The target is a MarR family winged helix-turn-helix transcriptional regulator from Faecousia, possibly a single domain of it.

Target sequence: MQQMEQPIGGVVKCLSNQIRRHLDAAASEAGLVELTGTQGMILHYLLRNEGRCLTQRDVEQRFQLRGATLSRLFQRMEAAGLLERRAVSHDQRCKQLLPTDKARAMHVQFVSCLDETDHLLRQGISPEDEAVFRAVCLKMLDNLLQRDHENDPAAR

Starting binder sequence: SRRLRRRLLRGARESFREVLREEYGPGIDFESANDAELLEYAEELARSKDPDVRASARVVAYYIAFFN

The two are predicted to dock like this:
Amino acid sequence: MQQMEQPIGGVVKCLSNQIRRHLDAAASEAGLVELTGTQGMILHYLLRNEGRCLTQRDVEQRFQLRGATLSRLFQRMEAAGLLERRAVSHDQRCKQLLPTDKARAMHVQFVSCLDETDHLLRQGISPEDEAVFRAVCLKMLDNLLQRDHENDPAAR
Amino acid sequence: SRRLRRRLLRGARESFREVLREEYGPGIDFESANDAELLEYAEELARSKDPDVRASARVVAYYIAFFN
């Protein structure tokens, strides 16, 4: 096995980049290429809250996005068959946002890609080695946060 | 854009904090939790018996990891 003689930060960045490339390839193979990260997060929010009558204003408030930005996004999602908008009974300007069955299926596949990638990363790694890895990562984070705390005038 | 990415991530964090409040109750201040702490909770909830809770944990971990 080739030893990584790079700085620790480079090792972490390399692993992160490879995980991202794997997820992108897995999502593409599953037919998810048209689902942007933005659309994916909003879709997740809508699917989690299907029992509620969510409108554009709810999404604006949750994500602090401007109405014009969301209007264009919703138009694209409707055109892709991911979203329907349905008038609430007394106010035609107030439209309920409804994910479609296509959107639900794509979201399930996306979560499956995330879960399968996590399982793949853990292959051949003992629970003991995983615990050591997590402890080392936390220590590195603590080292960075302690340095920022000492350099922050407000913290002194 | 960077501003859009940051706003999406804020919403993702808040959505996950709602899950945490439902699962652990109101006695814990999840509003002040940083991303490392949120990821630790996500790891725990990835083993939940509730598939919607597991999905939420996977999704927030993805966005924290790749949208910062």

Nothing here rests on binding measurements; every structure and outcome is a prediction.

## Mutant 1

The binder mutations Ser56→Thr/Phe66→Asn are predicted to make binding much weaker than in the starting sequence, which is the first working design. The mutant cannot be placed confidently on the target. Both positions lie in binder helix 3, where Ser56 only grazes target His44 and Arg48, while Phe66 packs against target Ile19, Arg20 and Leu23. A small polar amide seems a poor substitute on that largely nonpolar patch, but this pair does not separate the effects.

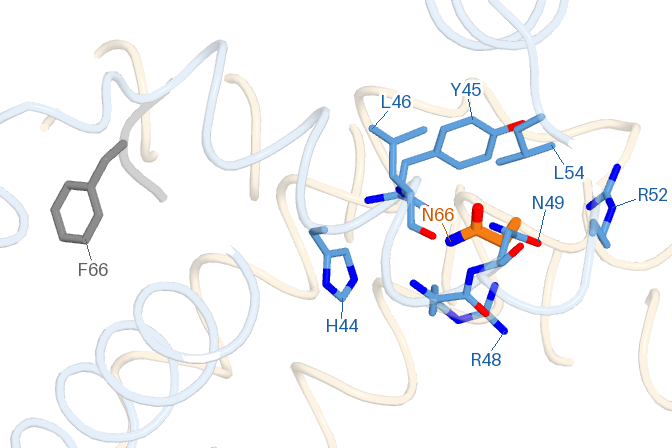
Phe66→Asn laid onto the working design's pose, with the old side chain gray, the new one orange and target residues, including His44, Tyr45 and Arg48, blue. Here and below, any dashes link polar atoms that lie close in one sampled model; the text follows the consensus of the predictions, so the two can differ.

## Mutant 2

With Ala36→Glu in helix 2, the binder is predicted to bind far more weakly and has no reliable pose. The alanine makes only glancing contact with target Leu141, too little to explain the loss. A longer, charged side chain may be hard to accommodate beside the leucine, or may disturb the binder itself.

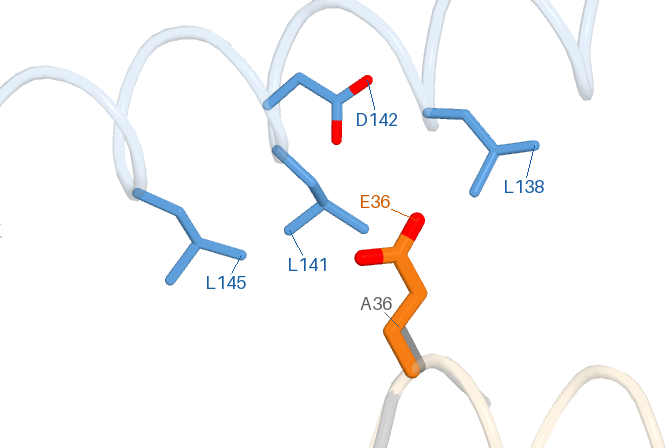
Ala36→Glu overlaid on the working design's pose, with target Leu138, Leu141, Asp142 and Leu145.

## Mutant 3

Tyr63→Ile is predicted to bind much more weakly, leaving the binding mode uncertain. From helix 3, the tyrosine packs against target Gly37 and Met41 and hydrogen-bonds to their backbone. Isoleucine is shorter and has no polar group, so it probably cannot supply the same combination of packing and hydrogen bonding.

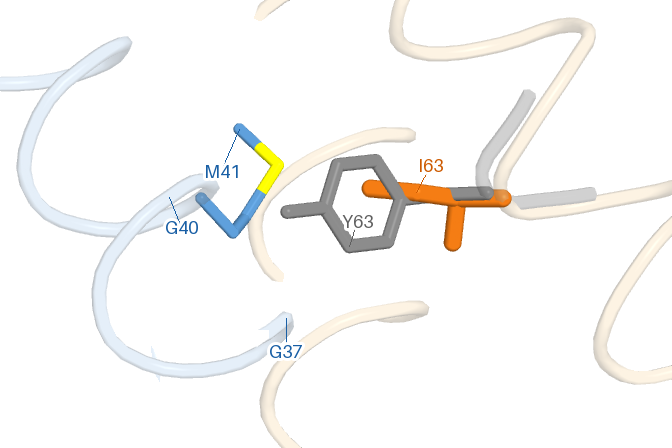
Tyr63→Ile on the working design's pose, with target Gly37, Gly40 and Met41.

## Mutant 4

For Tyr63→Phe/Phe67→Gln, the prediction is far weaker binding, with no dependable model of the complex. Phenylalanine keeps the ring at position 63 but lacks the hydroxyl. Glutamine replaces the ring that, just beyond helix 3, rests on target Gly37. Glycine leaves the backbone exposed for a flat ring to lie against, so either mutation could be costly.

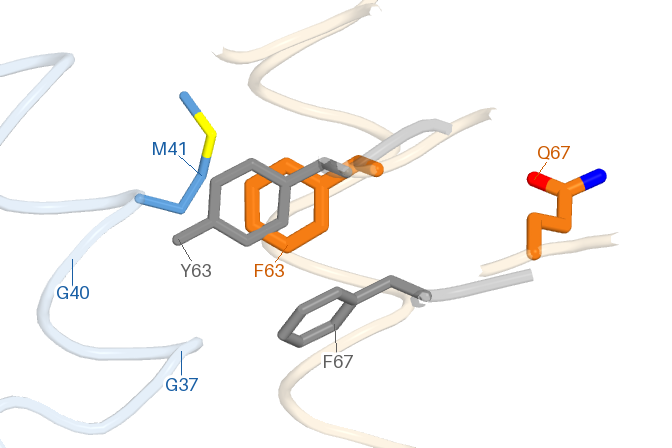
Tyr63→Phe/Phe67→Gln overlaid on the working design's pose, with target Gly37, Gly40 and Met41.

## Mutant 5

The mutant Ala12→Pro/Glu40→Asn is predicted to bind much more weakly, and its placement is unresolved. Binder Ala12, in helix 1, packs against target Met41, whereas Glu40, in helix 2, merely brushes target Leu138. Proline lacks the backbone NH that a helix needs and could distort helix 1, though the asparagine cannot be ruled out as a cause.

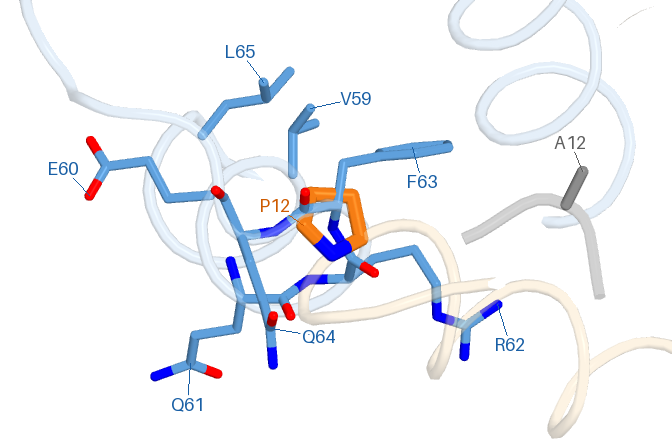
Ala12→Pro on the working design's pose, with target residues Val59 through Leu65.

## Mutant 6

Phe66→Asn on its own is predicted to bind far more weakly, again without a trustworthy pose. It is therefore enough to account for mutant 1, and the effect of Ser56→Thr remains unknown. Target Ile19, Leu23 and the aliphatic part of Arg20 offer a surface suited to a large hydrophobic side chain, which asparagine presumably covers poorly.

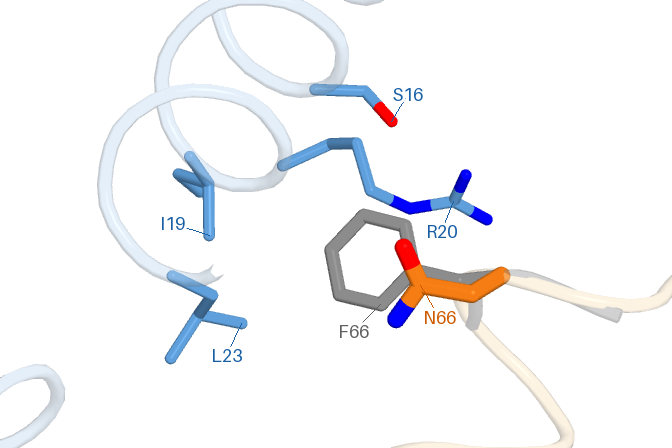
Phe66→Asn overlaid on the working design's pose, with target Ser16, Ile19, Arg20 and Leu23.

## Mutant 7

Made alone, Tyr63→Phe is predicted to bind much more weakly, and no convincing complex emerges. Only the hydroxyl is removed, which points to hydrogen bonding with the target backbone at Gly37 and Met41 as a key part of the tyrosine's role. This mutation suffices to explain mutant 4, leaving Phe67→Gln undecided.

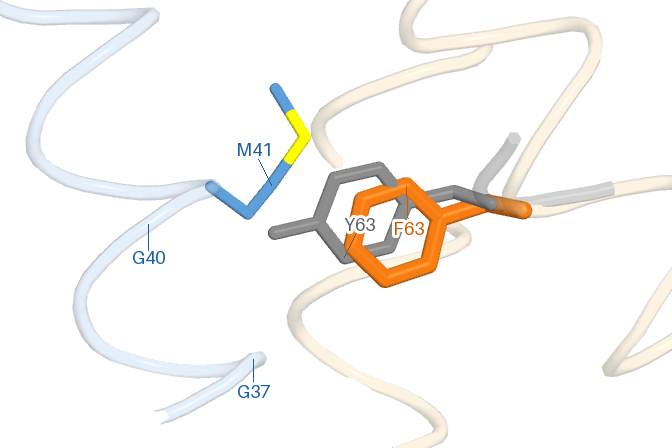
Tyr63→Phe on the working design's pose, with target Gly37, Gly40 and Met41.

## Mutant 8

Asp50→Asn is predicted to bind far more tightly and becomes the working design. The position lies in the loop before helix 3, and neither side chain makes a lasting contact with the target, so direct contacts do not explain the gain. Elsewhere, binder Leu4 gains packing against target Thr38, and binder Leu8 against target Ile42 and Leu65. Binder Glu14 leaves target Arg62, and binder Tyr63 loses its packing and hydrogen bond at target Gly37. Removing the charge may alter the loop and subtly reseat the helices.

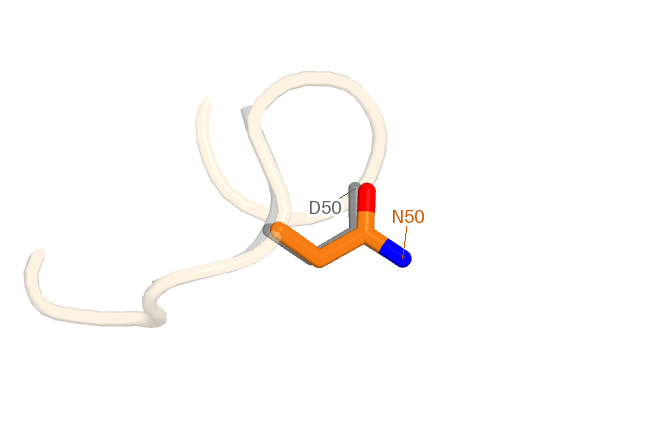
Asp50→Asn, with no target residue close enough to be drawn.

## Mutant 9

Tyr63→Leu leaves the binder predicted to bind much more weakly, with its position on the target in doubt. In the working design, the tyrosine now hydrogen-bonds to the backbone of target Leu35, Gly40 and Met41 and packs against Gly40 and Met41. Leucine, like isoleucine and phenylalanine, offers hydrophobic bulk without a hydroxyl. That shared omission is the simplest reading of their outcomes.

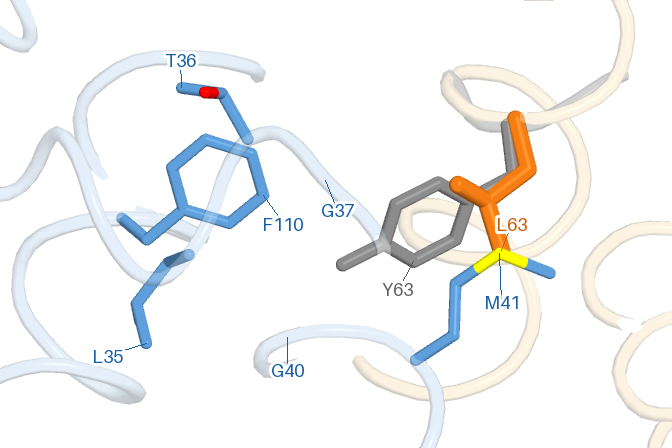
Tyr63→Leu overlaid on the working design's pose, with target Leu35, Thr36, Gly37, Gly40, Met41 and Phe110.

## Mutant 10

Together, Arg7→Asp/Asn34→Gln are predicted to tighten binding, and both are carried forward. In helix 1, Arg7 hydrogen-bonds to the backbone of target Gln64 and packs against target Leu65; aspartate keeps only the packing. In the loop before helix 2, Asn34 skims target Leu145, while glutamine has no persistent contact. Binder Tyr63 also trades its backbone hydrogen bond at target Gly40 for one at Gly37. These contacts give no clear reason for the gain, and neither mutation can be credited alone.

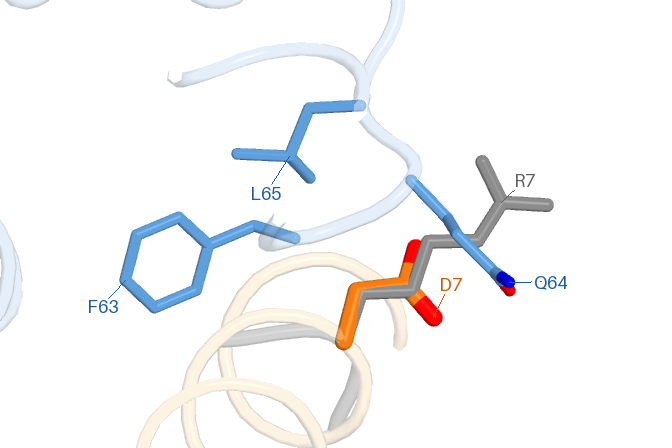
Arg7→Asp, with target Phe63, Gln64 and Leu65.

## Mutant 11

Ser15→Asp, in helix 1, is predicted to bind more tightly and joins the working design. The serine by now makes only marginal contact with target Tyr45 and Arg62. Aspartate packs against target Tyr45 and Arg48 and forms a salt bridge with Arg48, which binder Glu18 now also reaches. A carboxylate is a natural match for this arginine-rich patch and probably drives the gain. Elsewhere, binder Glu43 is no longer close to the like charge of target Glu130, and binder Tyr63 gives up its hydrogen bond to target Gly37.

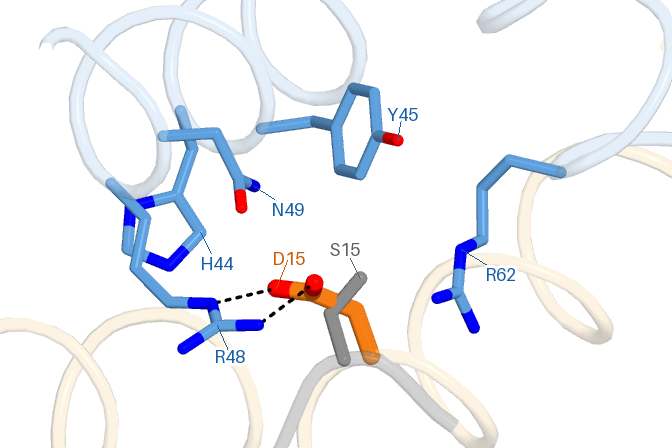
Ser15→Asp, with target His44, Tyr45, Arg48, Asn49 and Arg62.

## Mutant 12

With Asp7→Arg/Asp52→Glu, predicted binding is about the same, so the working design stands. Arginine recovers the hydrogen bond to the backbone of target Gln64 and still packs against Leu65. Position 52, at the start of helix 3, has no sustained target contact with either acid. Binder Leu4 also gains packing against target Leu73, binder Arg10 a hydrogen bond to target Gln64, and binder Glu22 a salt bridge with target Arg52. These extra contacts bring no evident benefit.

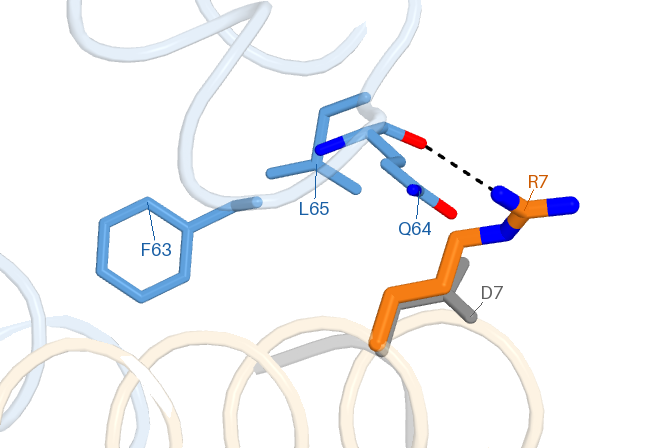
Asp7→Arg from the double mutant, with target Phe63, Gln64 and Leu65.

## Mutant 13

Asp7→Arg by itself is predicted to bind about as tightly as the working design and is not kept. The hydrogen bond to target Gln64 returns, as does the one from binder Tyr63 to target Gly37. Position 7 thus seems indifferent between these opposite charges, both of which pack against target Leu65. This hints that Asn34→Gln mattered in mutant 10, although it is never tested alone and the background has since changed.

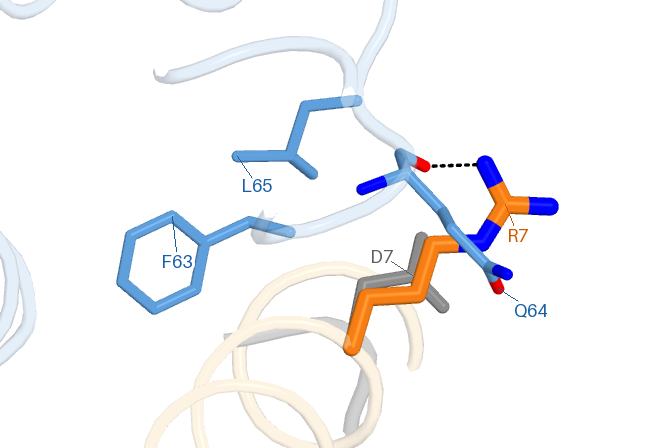
Asp7→Arg as a single mutation, with target Phe63, Gln64 and Leu65.

## Mutant 14

Arg58→Tyr is predicted to bind far more weakly, with no well-defined pose. From helix 3, the arginine lies along target Val111 and Leu114 and forms salt bridges with target Asp115 and Asp118. Its aliphatic stem suits the hydrophobic residues and its positive tip the acids. Tyrosine could offer packing but no charge, which likely accounts for the loss.

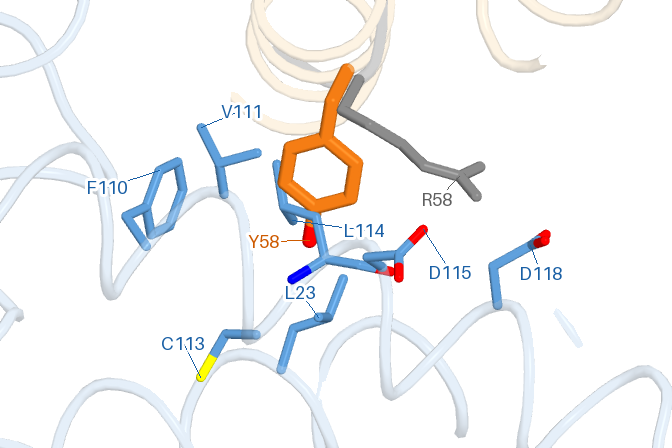
Arg58→Tyr on the working design's pose, with target residues including Val111, Leu114, Asp115 and Asp118.

## Mutant 15

Much weaker binding is predicted for Arg58→Pro, which cannot be positioned with confidence. Proline has neither the reach nor the charge to pair with target Asp115 and Asp118. It may also bend helix 3, which carries binder Tyr62, Tyr63 and Phe66 into the interface.

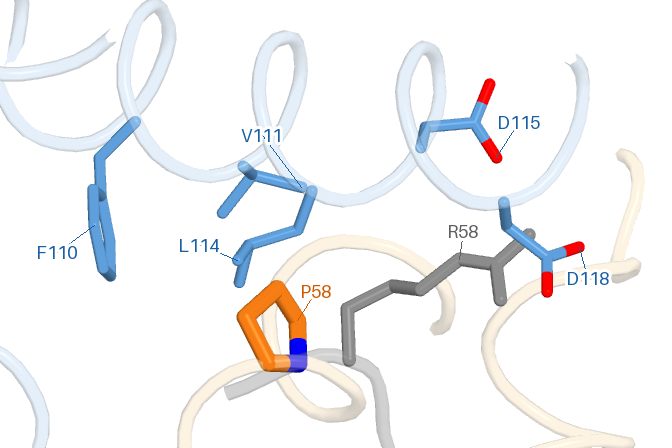
Arg58→Pro overlaid on the working design's pose, with target Phe110, Val111, Leu114, Asp115 and Asp118.

## Mutant 16

Ala33→Leu leaves predicted binding essentially unchanged and is not adopted. In the loop between helices 1 and 2, neither side chain stays in contact with the target, so the added hydrophobic bulk apparently has no target surface to bury.

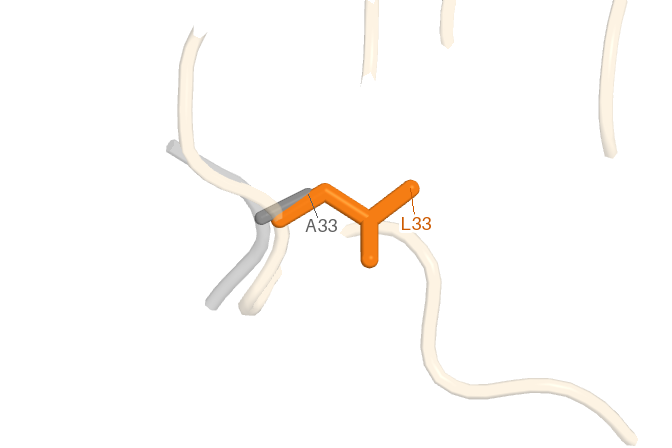
Ala33→Leu, with no target residue near enough to be drawn.

## Mutant 17

The combination Asp7→Arg/Ala33→Leu is predicted to bind neither more tightly nor more weakly to any clear degree, and the working design is retained. Arginine again hydrogen-bonds to the target Gln64 backbone and packs against Leu65, the new leucine finds no steady partner, and binder Leu4 loses its packing against target Thr38. The mutations appear as neutral together as apart.

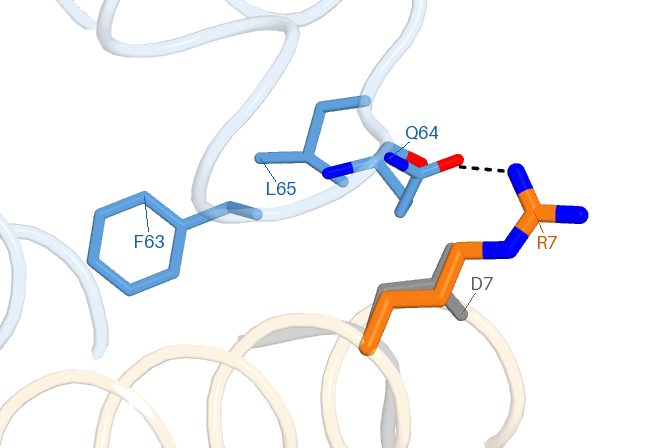
Asp7→Arg from this pair of mutations, with target Phe63, Gln64 and Leu65.

## Mutant 18

Arg58→Asn is predicted to bind much more weakly, and its pose is unreliable. Asparagine can hydrogen-bond, but it is short and neutral, so it cannot replace the salt bridges to target Asp115 and Asp118 and would cover less of Val111 and Leu114. Taken with tyrosine and proline, it suggests that the position needs a long, positively charged side chain.

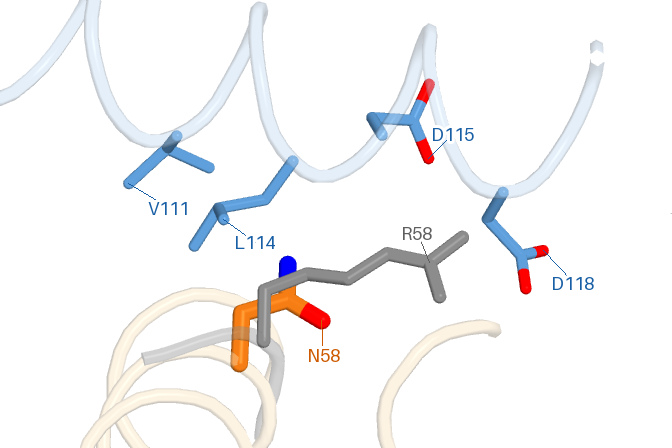
Arg58→Asn on the working design's pose, with target Val111, Leu114, Asp115 and Asp118.

## The final design

The best design overall is mutant 11, which carries Arg7→Asp/Ser15→Asp/Asn34→Gln/Asp50→Asn. It is predicted to bind far more tightly than the starting binder, with a confidently modelled interface.

Final binder sequence: SRRLRRDLLRGAREDFREVLREEYGPGIDFESAQDAELLEYAEELARSKNPDVRASARVVAYYIAFFN

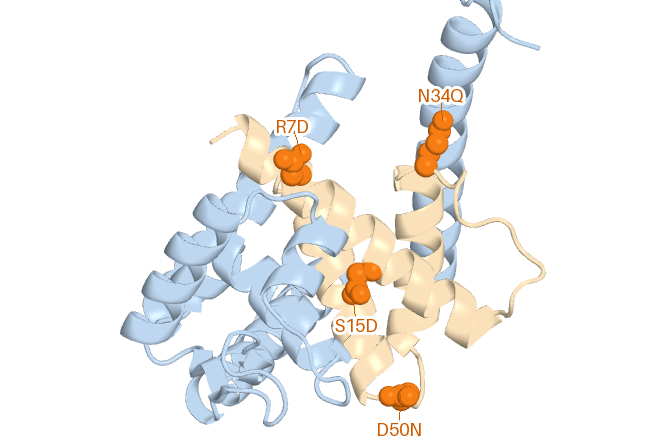
The final complex, with the target pale blue, the binder pale orange and the side chains that differ from the start as orange spheres.

## What the predictions favor

The clearest preferences lie on binder helix 3. The predictions favor arginine at position 58, spanning target Val111 and Leu114 to reach Asp115 and Asp118. They favor tyrosine at 63, packing against target Met41 and hydrogen-bonding to the nearby backbone, and a large hydrophobic residue such as phenylalanine at 66, against target Ile19, Arg20 and Leu23. Binder Tyr62 and Phe67 add aromatic packing, though neither is tested alone.

On helix 1, they favor aspartate at 15, joining binder Glu18 and Glu22 around target Arg48. Binder Leu4 and Leu8 cover the surface around target Thr38 and Leu65, and on helix 2 Glu43 pairs with target Arg122 and Arg134; these roles rest on modelled contacts only. Asparagine is strongly favored over aspartate at loop position 50 despite having no steady target contact, while the substitutions tried at 33 and the choice of charge at 7 matter little.

The predictions argue against removing the charge at 58 or the hydroxyl at 63, against a small polar residue at 66 or glutamate at 36, and probably against proline within the interface helices.